The target is a NUDIX family hydrolase from Nitrososphaeria. Its site combines a leucine-bearing helical surface with an adjoining strand and nearby loops, and the binder is a 94-residue miniprotein. Every structure and outcome described here comes from prediction, and none from measurement.

Target sequence: MKKDEVLSDSIRNKPSMVVTSVLKNQSEVLILRRSMNVKTMQEKWAGVSGYLEKNEDLLSRALIEIYEETRINKDELILRKIFNQLSVHIHNELMVIIQPFCFVSNTRKVLLDWEHSDYYWINDNEMDDFDYVPRFKEIIVRCIKEL

Starting binder sequence: QLTKKELAIKKSEEALAKTKDPKEKEALQEMIKYIKEDSDTPEGKDFVDIVDAMLKNSPPEGQQSVLIFLGGNYLKYKNAGENPPKLFVEGANQ

Folding the sequences together gives this model.
Amino acid sequence: MKKDEVLSDSIRNKPSMVVTSVLKNQSEVLILRRSMNVKTMQEKWAGVSGYLEKNEDLLSRALIEIYEETRINKDELILRKIFNQLSVHIHNELMVIIQPFCFVSNTRKVLLDWEHSDYYWINDNEMDDFDYVPRFKEIIVRCIKEL
Amino acid sequence: QLTKKELAIKKSEEALAKTKDPKEKEALQEMIKYIKEDSDTPEGKDFVDIVDAMLKNSPPEGQQSVLIFLGGNYLKYKNAGENPPKLFVEGANQ
Repeated sequence: MKKDEVLSDSIRNKPSMVVTSVLKNQSEVLILRRSMNVKTMQEKWAGVSGYLEKNEDLLSRALIEIYEETRINKDELILRKIFNQLSVHIHNELMVIIQPFCFVSNTRKVLLDWEHSDYYWINDNEMDDFDYVPRFKEIIVRCIKEL
Repeated sequence: QLTKKELAIKKSEEALAKTKDPKEKEALQEMIKYIKEDSDTPEGKDFVDIVDAMLKNSPPEGQQSVLIFLGGNYLKYKNAGENPPKLFVEGANQ
């Protein structure tokens, strides 16, 4: 039964979906440093991200990842923006589809998980000081841009 | 067929019927009232667009949690005496 699902080549070729959230507090945004404990993109800066699981909605995954990676509870969060999905090639021509979200956080208190080694709340002037995972700087810029 | 506003109301009332926590019920009730009575402003239409977008991106079993969260966001603005903030769904054109 479950072996039949694993053997399907169409399942293996489907792009993985990742939610990526930017958290804003006043004029600053949260960036997290990937630790040496992760398999890829070690020490690069990222938002709060995670893979969508089967039969899960994108917003719920975003809120779960925020709590797990920062300990910021959904009660502290207000949804501000939803962006069109982006695509990124990460390795071996595999494509990841990213659903970006922008939240306002009522708190600046962050307690990192073991996969992240550091964090900053940064302003526009600091944005070019960091080495980001692919397309994450673009997501930050879209989050803070007024329309 | 149902408009975005009518669908948002319908789904939120379905979520309310399943909700037992008093704070979550209040959030849904206040959001439903806002959508029904006060959403014909630019801010209200933006909020309805967000609700519609999130419902379309949720499987049926996740819609209650999504609506409770959005209701909670609305209630925070209401309690502060504010309109919901301008929200954008990029790529809404085309």

The binder meets the site with its third and fourth helices, the loop between them and its C-terminal loop. Each round makes one edit to the best design so far and is judged against that design.

Round 1 changes Phe69 to Leu in the fourth helix, where the ring lies against target Leu59, Leu63, Lys74, Leu77 and Phe103. The calculation disfavors the edit. The variant cannot be placed reliably on the target, possibly because leucine is too small to span this largely hydrophobic patch.

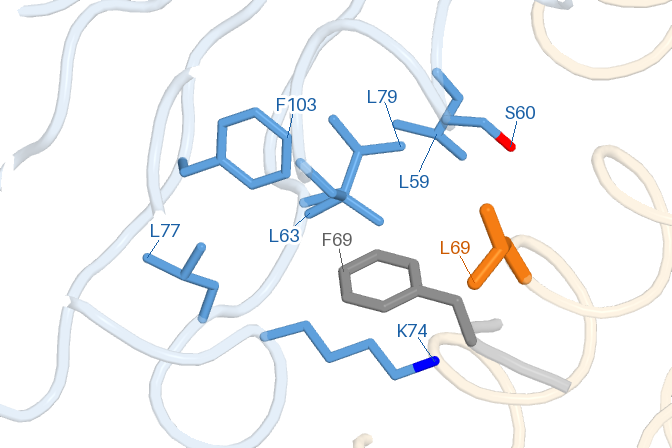
Phe69 to Leu, with the old side chain gray, the new one orange, and target residues including Leu59, Leu63 and Phe103 blue. Here and below, any dashes link polar atoms that lie close in one sampled model; a bond that most other predictions lack is treated as absent in the text.

Round 2 changes Lys76 to Phe on the same helix. The lysine hydrogen-bonds to the backbone of target Asp75 and rests on target Ile78. By the model, the variant is less likely to bind. Its position is uncertain, but a phenyl ring cannot donate that hydrogen bond, which may account for the loss.

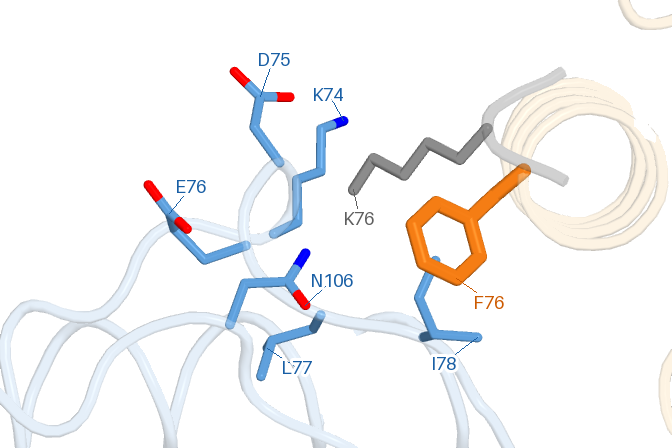
Lys76 to Phe, beside target Asp75, Leu77 and Ile78.

In round 3, Val66 to Ala shortens a fourth-helix side chain that touches target Leu59. The result scores below the starting design. No dependable arrangement of the complex emerges; alanine plausibly covers too little of the leucine.

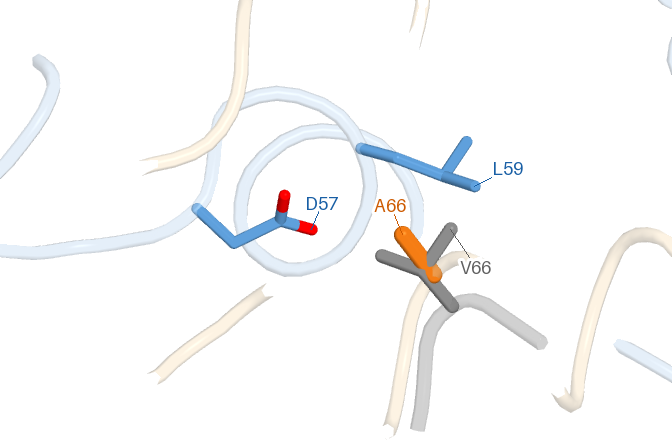
Val66 to Ala, with target Asp57 and Leu59.

Round 4 takes Asn57 to Lys at a third-helix position next to target Leu58. The edit is predicted to be tolerated, with no clear change, and is not kept. The lysine contacts target Ile82 instead, perhaps trading one modest contact for another.

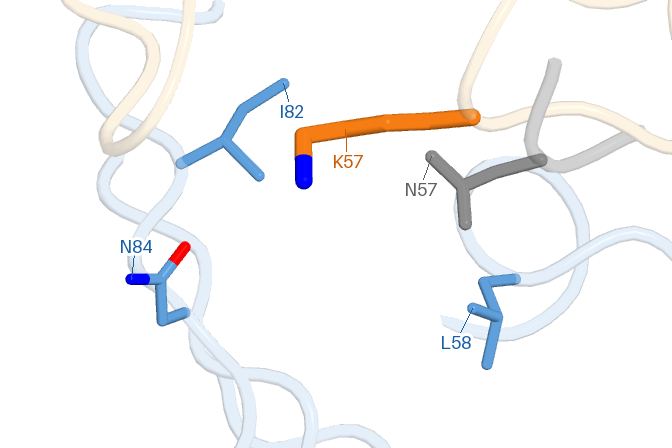
Asn57 to Lys, near target Leu58, Ile82 and Asn84.

Round 5 changes Ala53 to Phe, also in the third helix, where the alanine makes no consistent contact with the target. The calculation strongly favors this variant, which becomes the best design so far. The ring settles on target Leu58 and probably covers hydrophobic surface that a methyl group cannot reach. In the C-terminal loop, binder Lys86 and Leu87 gain backbone hydrogen bonds to target Lys81 and Ile82, respectively, while on the fourth helix Asn73 loses its bond to target Leu77.

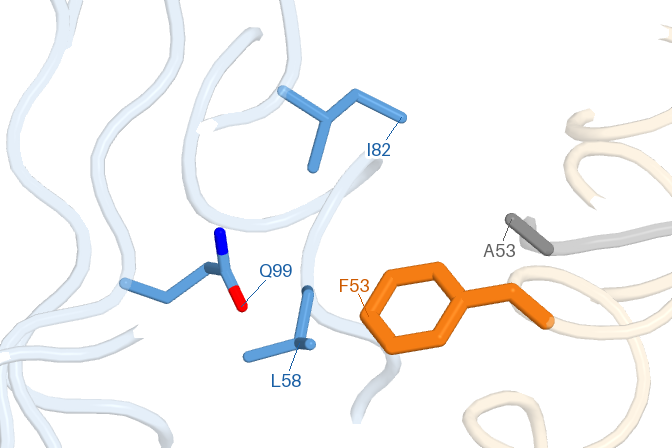
Ala53 to Phe, with target Leu58, Ile82 and Gln99.

In round 6, Phe88 to Thr replaces a C-terminal loop residue that leans on target Ile82. The variant scores below the best design so far and is set aside. Thr88 pairs its backbone with target Ile82 and touches target Phe83, but binder Phe53 leaves target Leu58 and binder Lys86 loses its hydrogen bond. These shifts may matter more than the threonine itself.

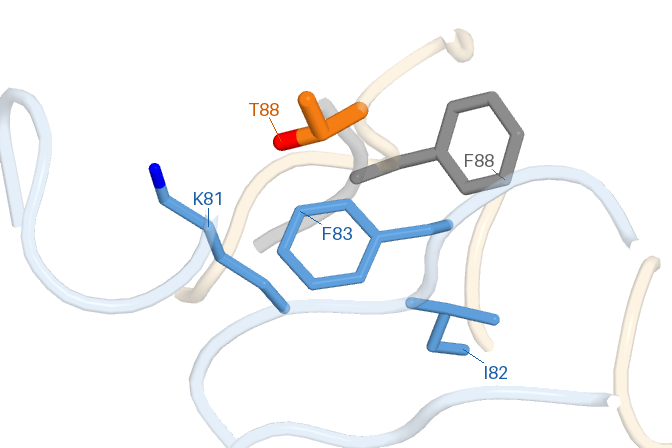
Phe88 to Thr near target Lys81, Ile82 and Phe83, with the old binder overlaid on the new pose.

Round 7 changes the neighboring Leu87 to Glu. The leucine sits against target Leu79 and Arg80 and shares a backbone hydrogen bond with target Ile82. This edit is predicted to be severely damaging. Glutamate only grazes target Arg80 and Lys81, which suggests that a complementary charge cannot replace nonpolar packing here.

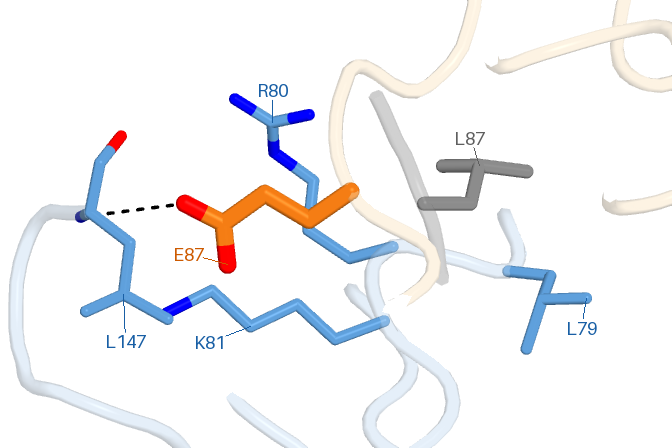
Leu87 to Glu, alongside target Leu79, Arg80 and Lys81.

Round 8 takes Lys76 to Arg. In the current design, the lysine bonds to the backbone of target Asp75 and Leu77 and lies on target Ile78. The model rates the variant less likely to bind. Arginine keeps all these contacts, so they do not explain the result, although binder Lys86 and Leu87 lose their backbone bonds to the target strand.

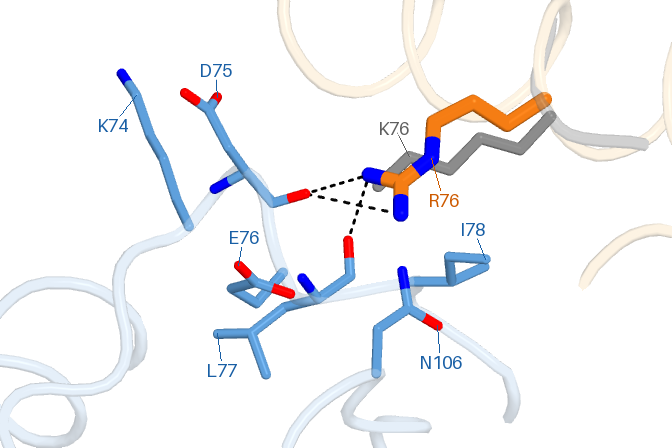
Lys76 to Arg, with target Asp75, Leu77 and Ile78.

In round 9, Phe53 to Ile exchanges the ring on target Leu58 for a branched aliphatic group. The variant scores far below the best design so far. Isoleucine makes no lasting contact with the target, so hydrophobicity without the ring's reach appears insufficient.

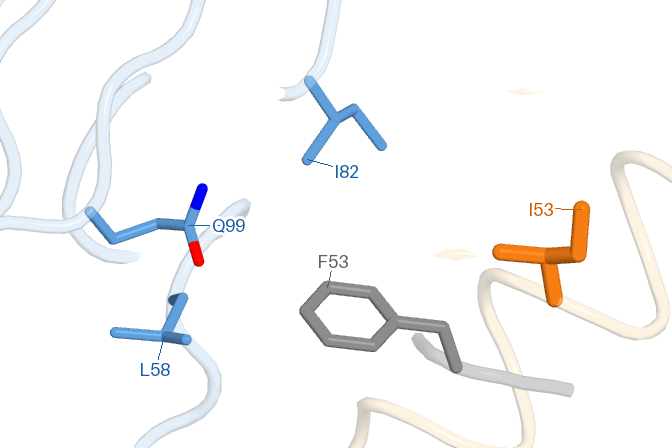
Phe53 to Ile, near target Leu58, Ile82 and Gln99.

Round 10 changes Phe88 to Met, putting a flexible chain where the ring meets target Ile82. The calculation disfavors it. Methionine reaches target Leu147 and pairs its backbone with target Ile82. As in round 6, binder Lys86 loses its hydrogen bond and binder Asn73 its packing on target Leu79, which may outweigh the local gains.

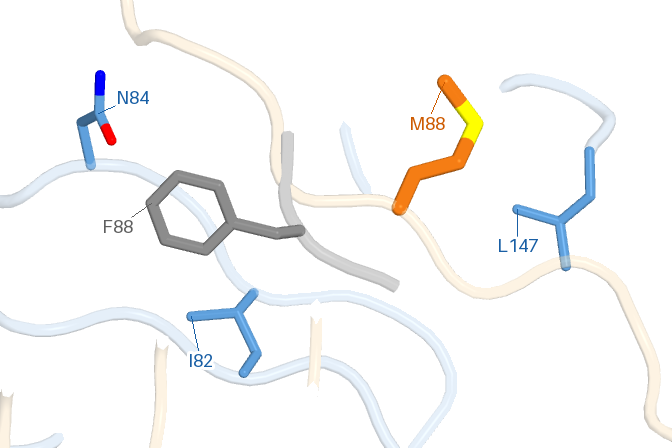
Phe88 to Met, with target Ile82, Asn84 and Leu147.

Round 11, Phe53 to Asn, puts a small polar amide in place of the ring that covers target Leu58. By the model, binding becomes far less likely. The complex is too uncertain to assign contacts, but the result fits a need for a large nonpolar group, and Phe53 stays.

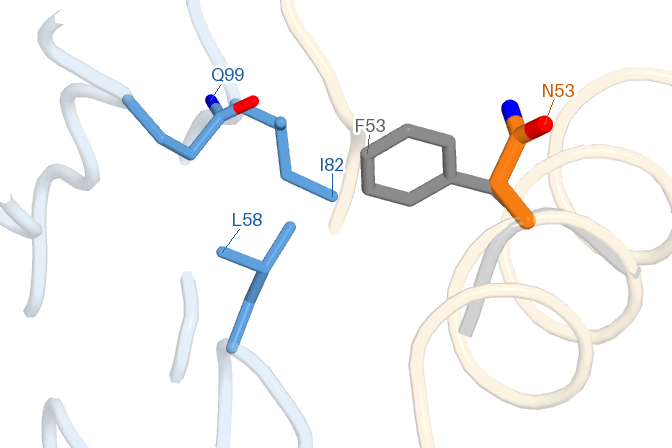
Phe53 to Asn near target Leu58, Ile82 and Gln99, with the variant overlaid on the earlier design's pose.

Round 12 changes Glu90 to Leu in the C-terminal loop, where the glutamate only brushes target Asn84. The edit is predicted to be damaging. Leucine does rest against that asparagine, so the contacts offer no clear reason. The lost charge may matter, since binder Glu90 forms a salt bridge with target Arg142 in some other designs of the series.

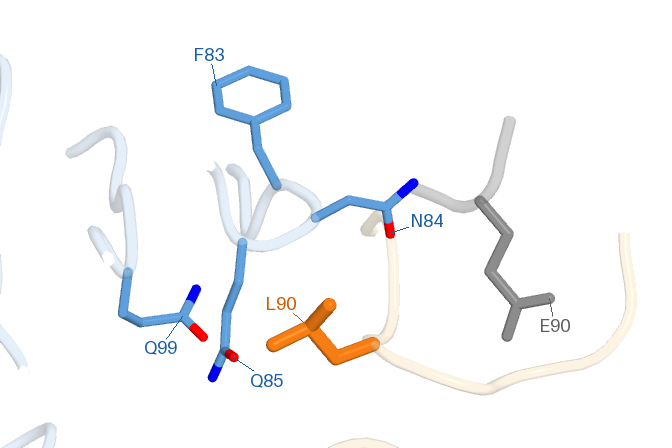
Glu90 to Leu near target Phe83, Asn84 and Gln85, with the old binder overlaid on the new pose.

In round 13, Tyr77 to Met alters a fourth-helix residue lying on target Ile78. The edit is predicted to be advantageous and is carried forward with Phe53. Methionine keeps that contact and adds target Arg80, perhaps because a flexible chain fits the strand's surface more closely. Binder Lys76 gains a bond to the backbone of target Lys74 and binder Phe53 reaches target Ile82, although binder Lys86 and Leu87 give up their backbone bonds.

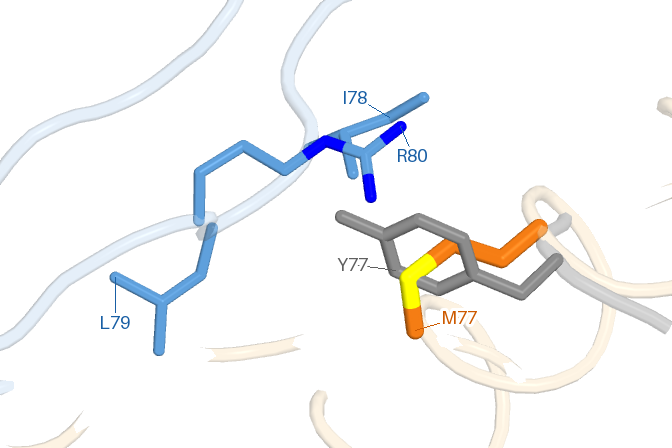
Tyr77 to Met, beside target Ile78, Leu79 and Arg80.

Round 14 takes Asn73 to Gln, lengthening a fourth-helix amide that touches target Ile78 and Leu79 and hydrogen-bonds to the latter's backbone. The calculation strongly disfavors the change. Glutamine bonds to the backbone of both target Leu77 and Leu79 and still touches target Ile78, but no longer packs against the Leu79. So small a difference hardly explains the drop; the longer chain may fit poorly between helix and strand.

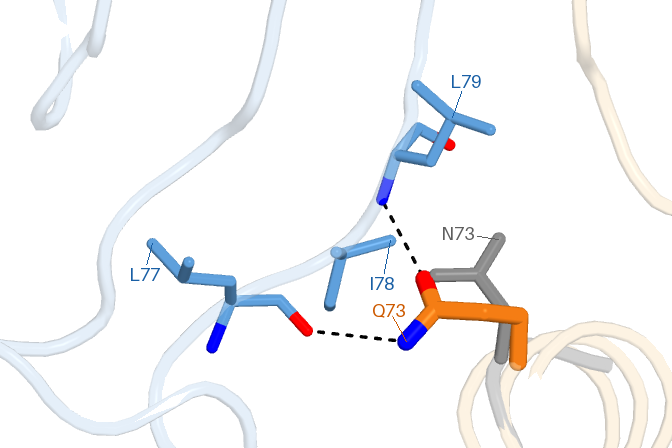
Asn73 to Gln, with target Leu77, Ile78 and Leu79.

Round 15 repeats Phe88 to Thr, now with Met77 in the binder. Here the phenylalanine pairs its backbone with target Arg80 and Ile82 and contacts target Lys81 and Phe83. The variant scores above the best design so far and replaces it. Threonine keeps the backbone bonds without the ring's packing, and binder Val89 gains contact with target Ile82. A β-branched residue may suit this strand-like pairing, but the contrast with round 6 suggests that the benefit depends on Met77.

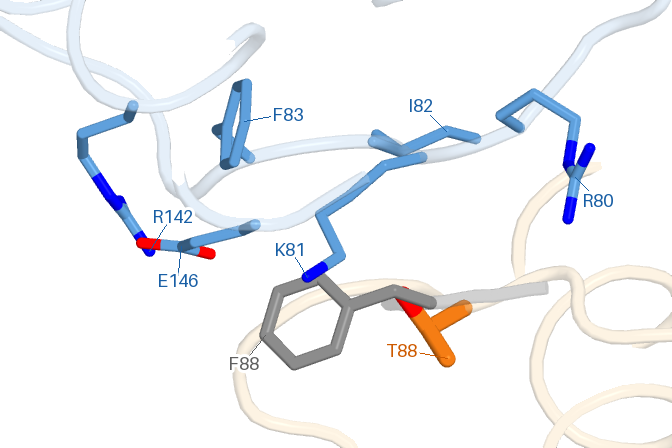
Phe88 to Thr, alongside target Arg80, Lys81, Ile82 and Phe83.

The best design overall combines Ala53 to Phe, Tyr77 to Met and Phe88 to Thr. By the model, it is far more likely to bind than the starting design, and its interface is predicted with confidence.

Final binder sequence: QLTKKELAIKKSEEALAKTKDPKEKEALQEMIKYIKEDSDTPEGKDFVDIVDFMLKNSPPEGQQSVLIFLGGNYLKMKNAGENPPKLTVEGANQ

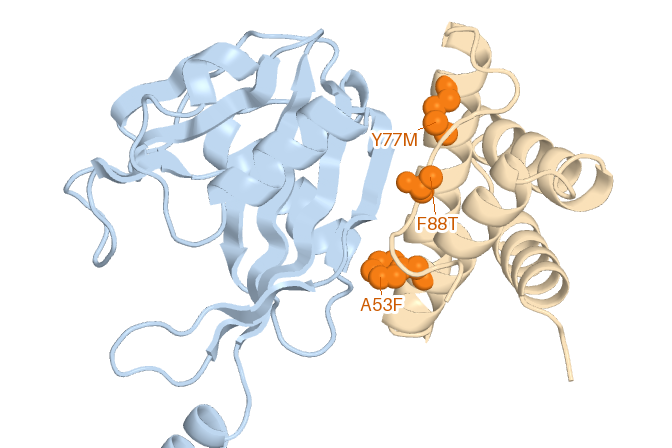
The final complex, with the target pale blue, the binder pale orange and the side chains that differ from the start as orange spheres.

Against this target, the predictions favor hydrophobic cover of the helical surface together with hydrogen bonds to the backbone in and beside the strand. The cover comes from an aromatic ring at binder position 53 over target Leu58 and Ile82, another at 69 over target Leu59 and Leu63, and valine at 66. For the hydrogen bonds, the model prefers a short amide at binder position 73 and lysine at 76, with methionine at 77 resting on target Ile78. In the binder's C-terminal loop, it favors leucine at 87, glutamate at 90 near target Arg142, and backbone pairing from 88 to target Arg80 and Ile82, where threonine helps only in the design carrying Met77.

The calculations argue against smaller side chains at binder positions 53, 66 and 69, an acid at 87, an aromatic ring at 76 and leucine at 90. Even conservative lengthening, to glutamine at 73 or arginine at 76, is disfavored although the local hydrogen bonds survive.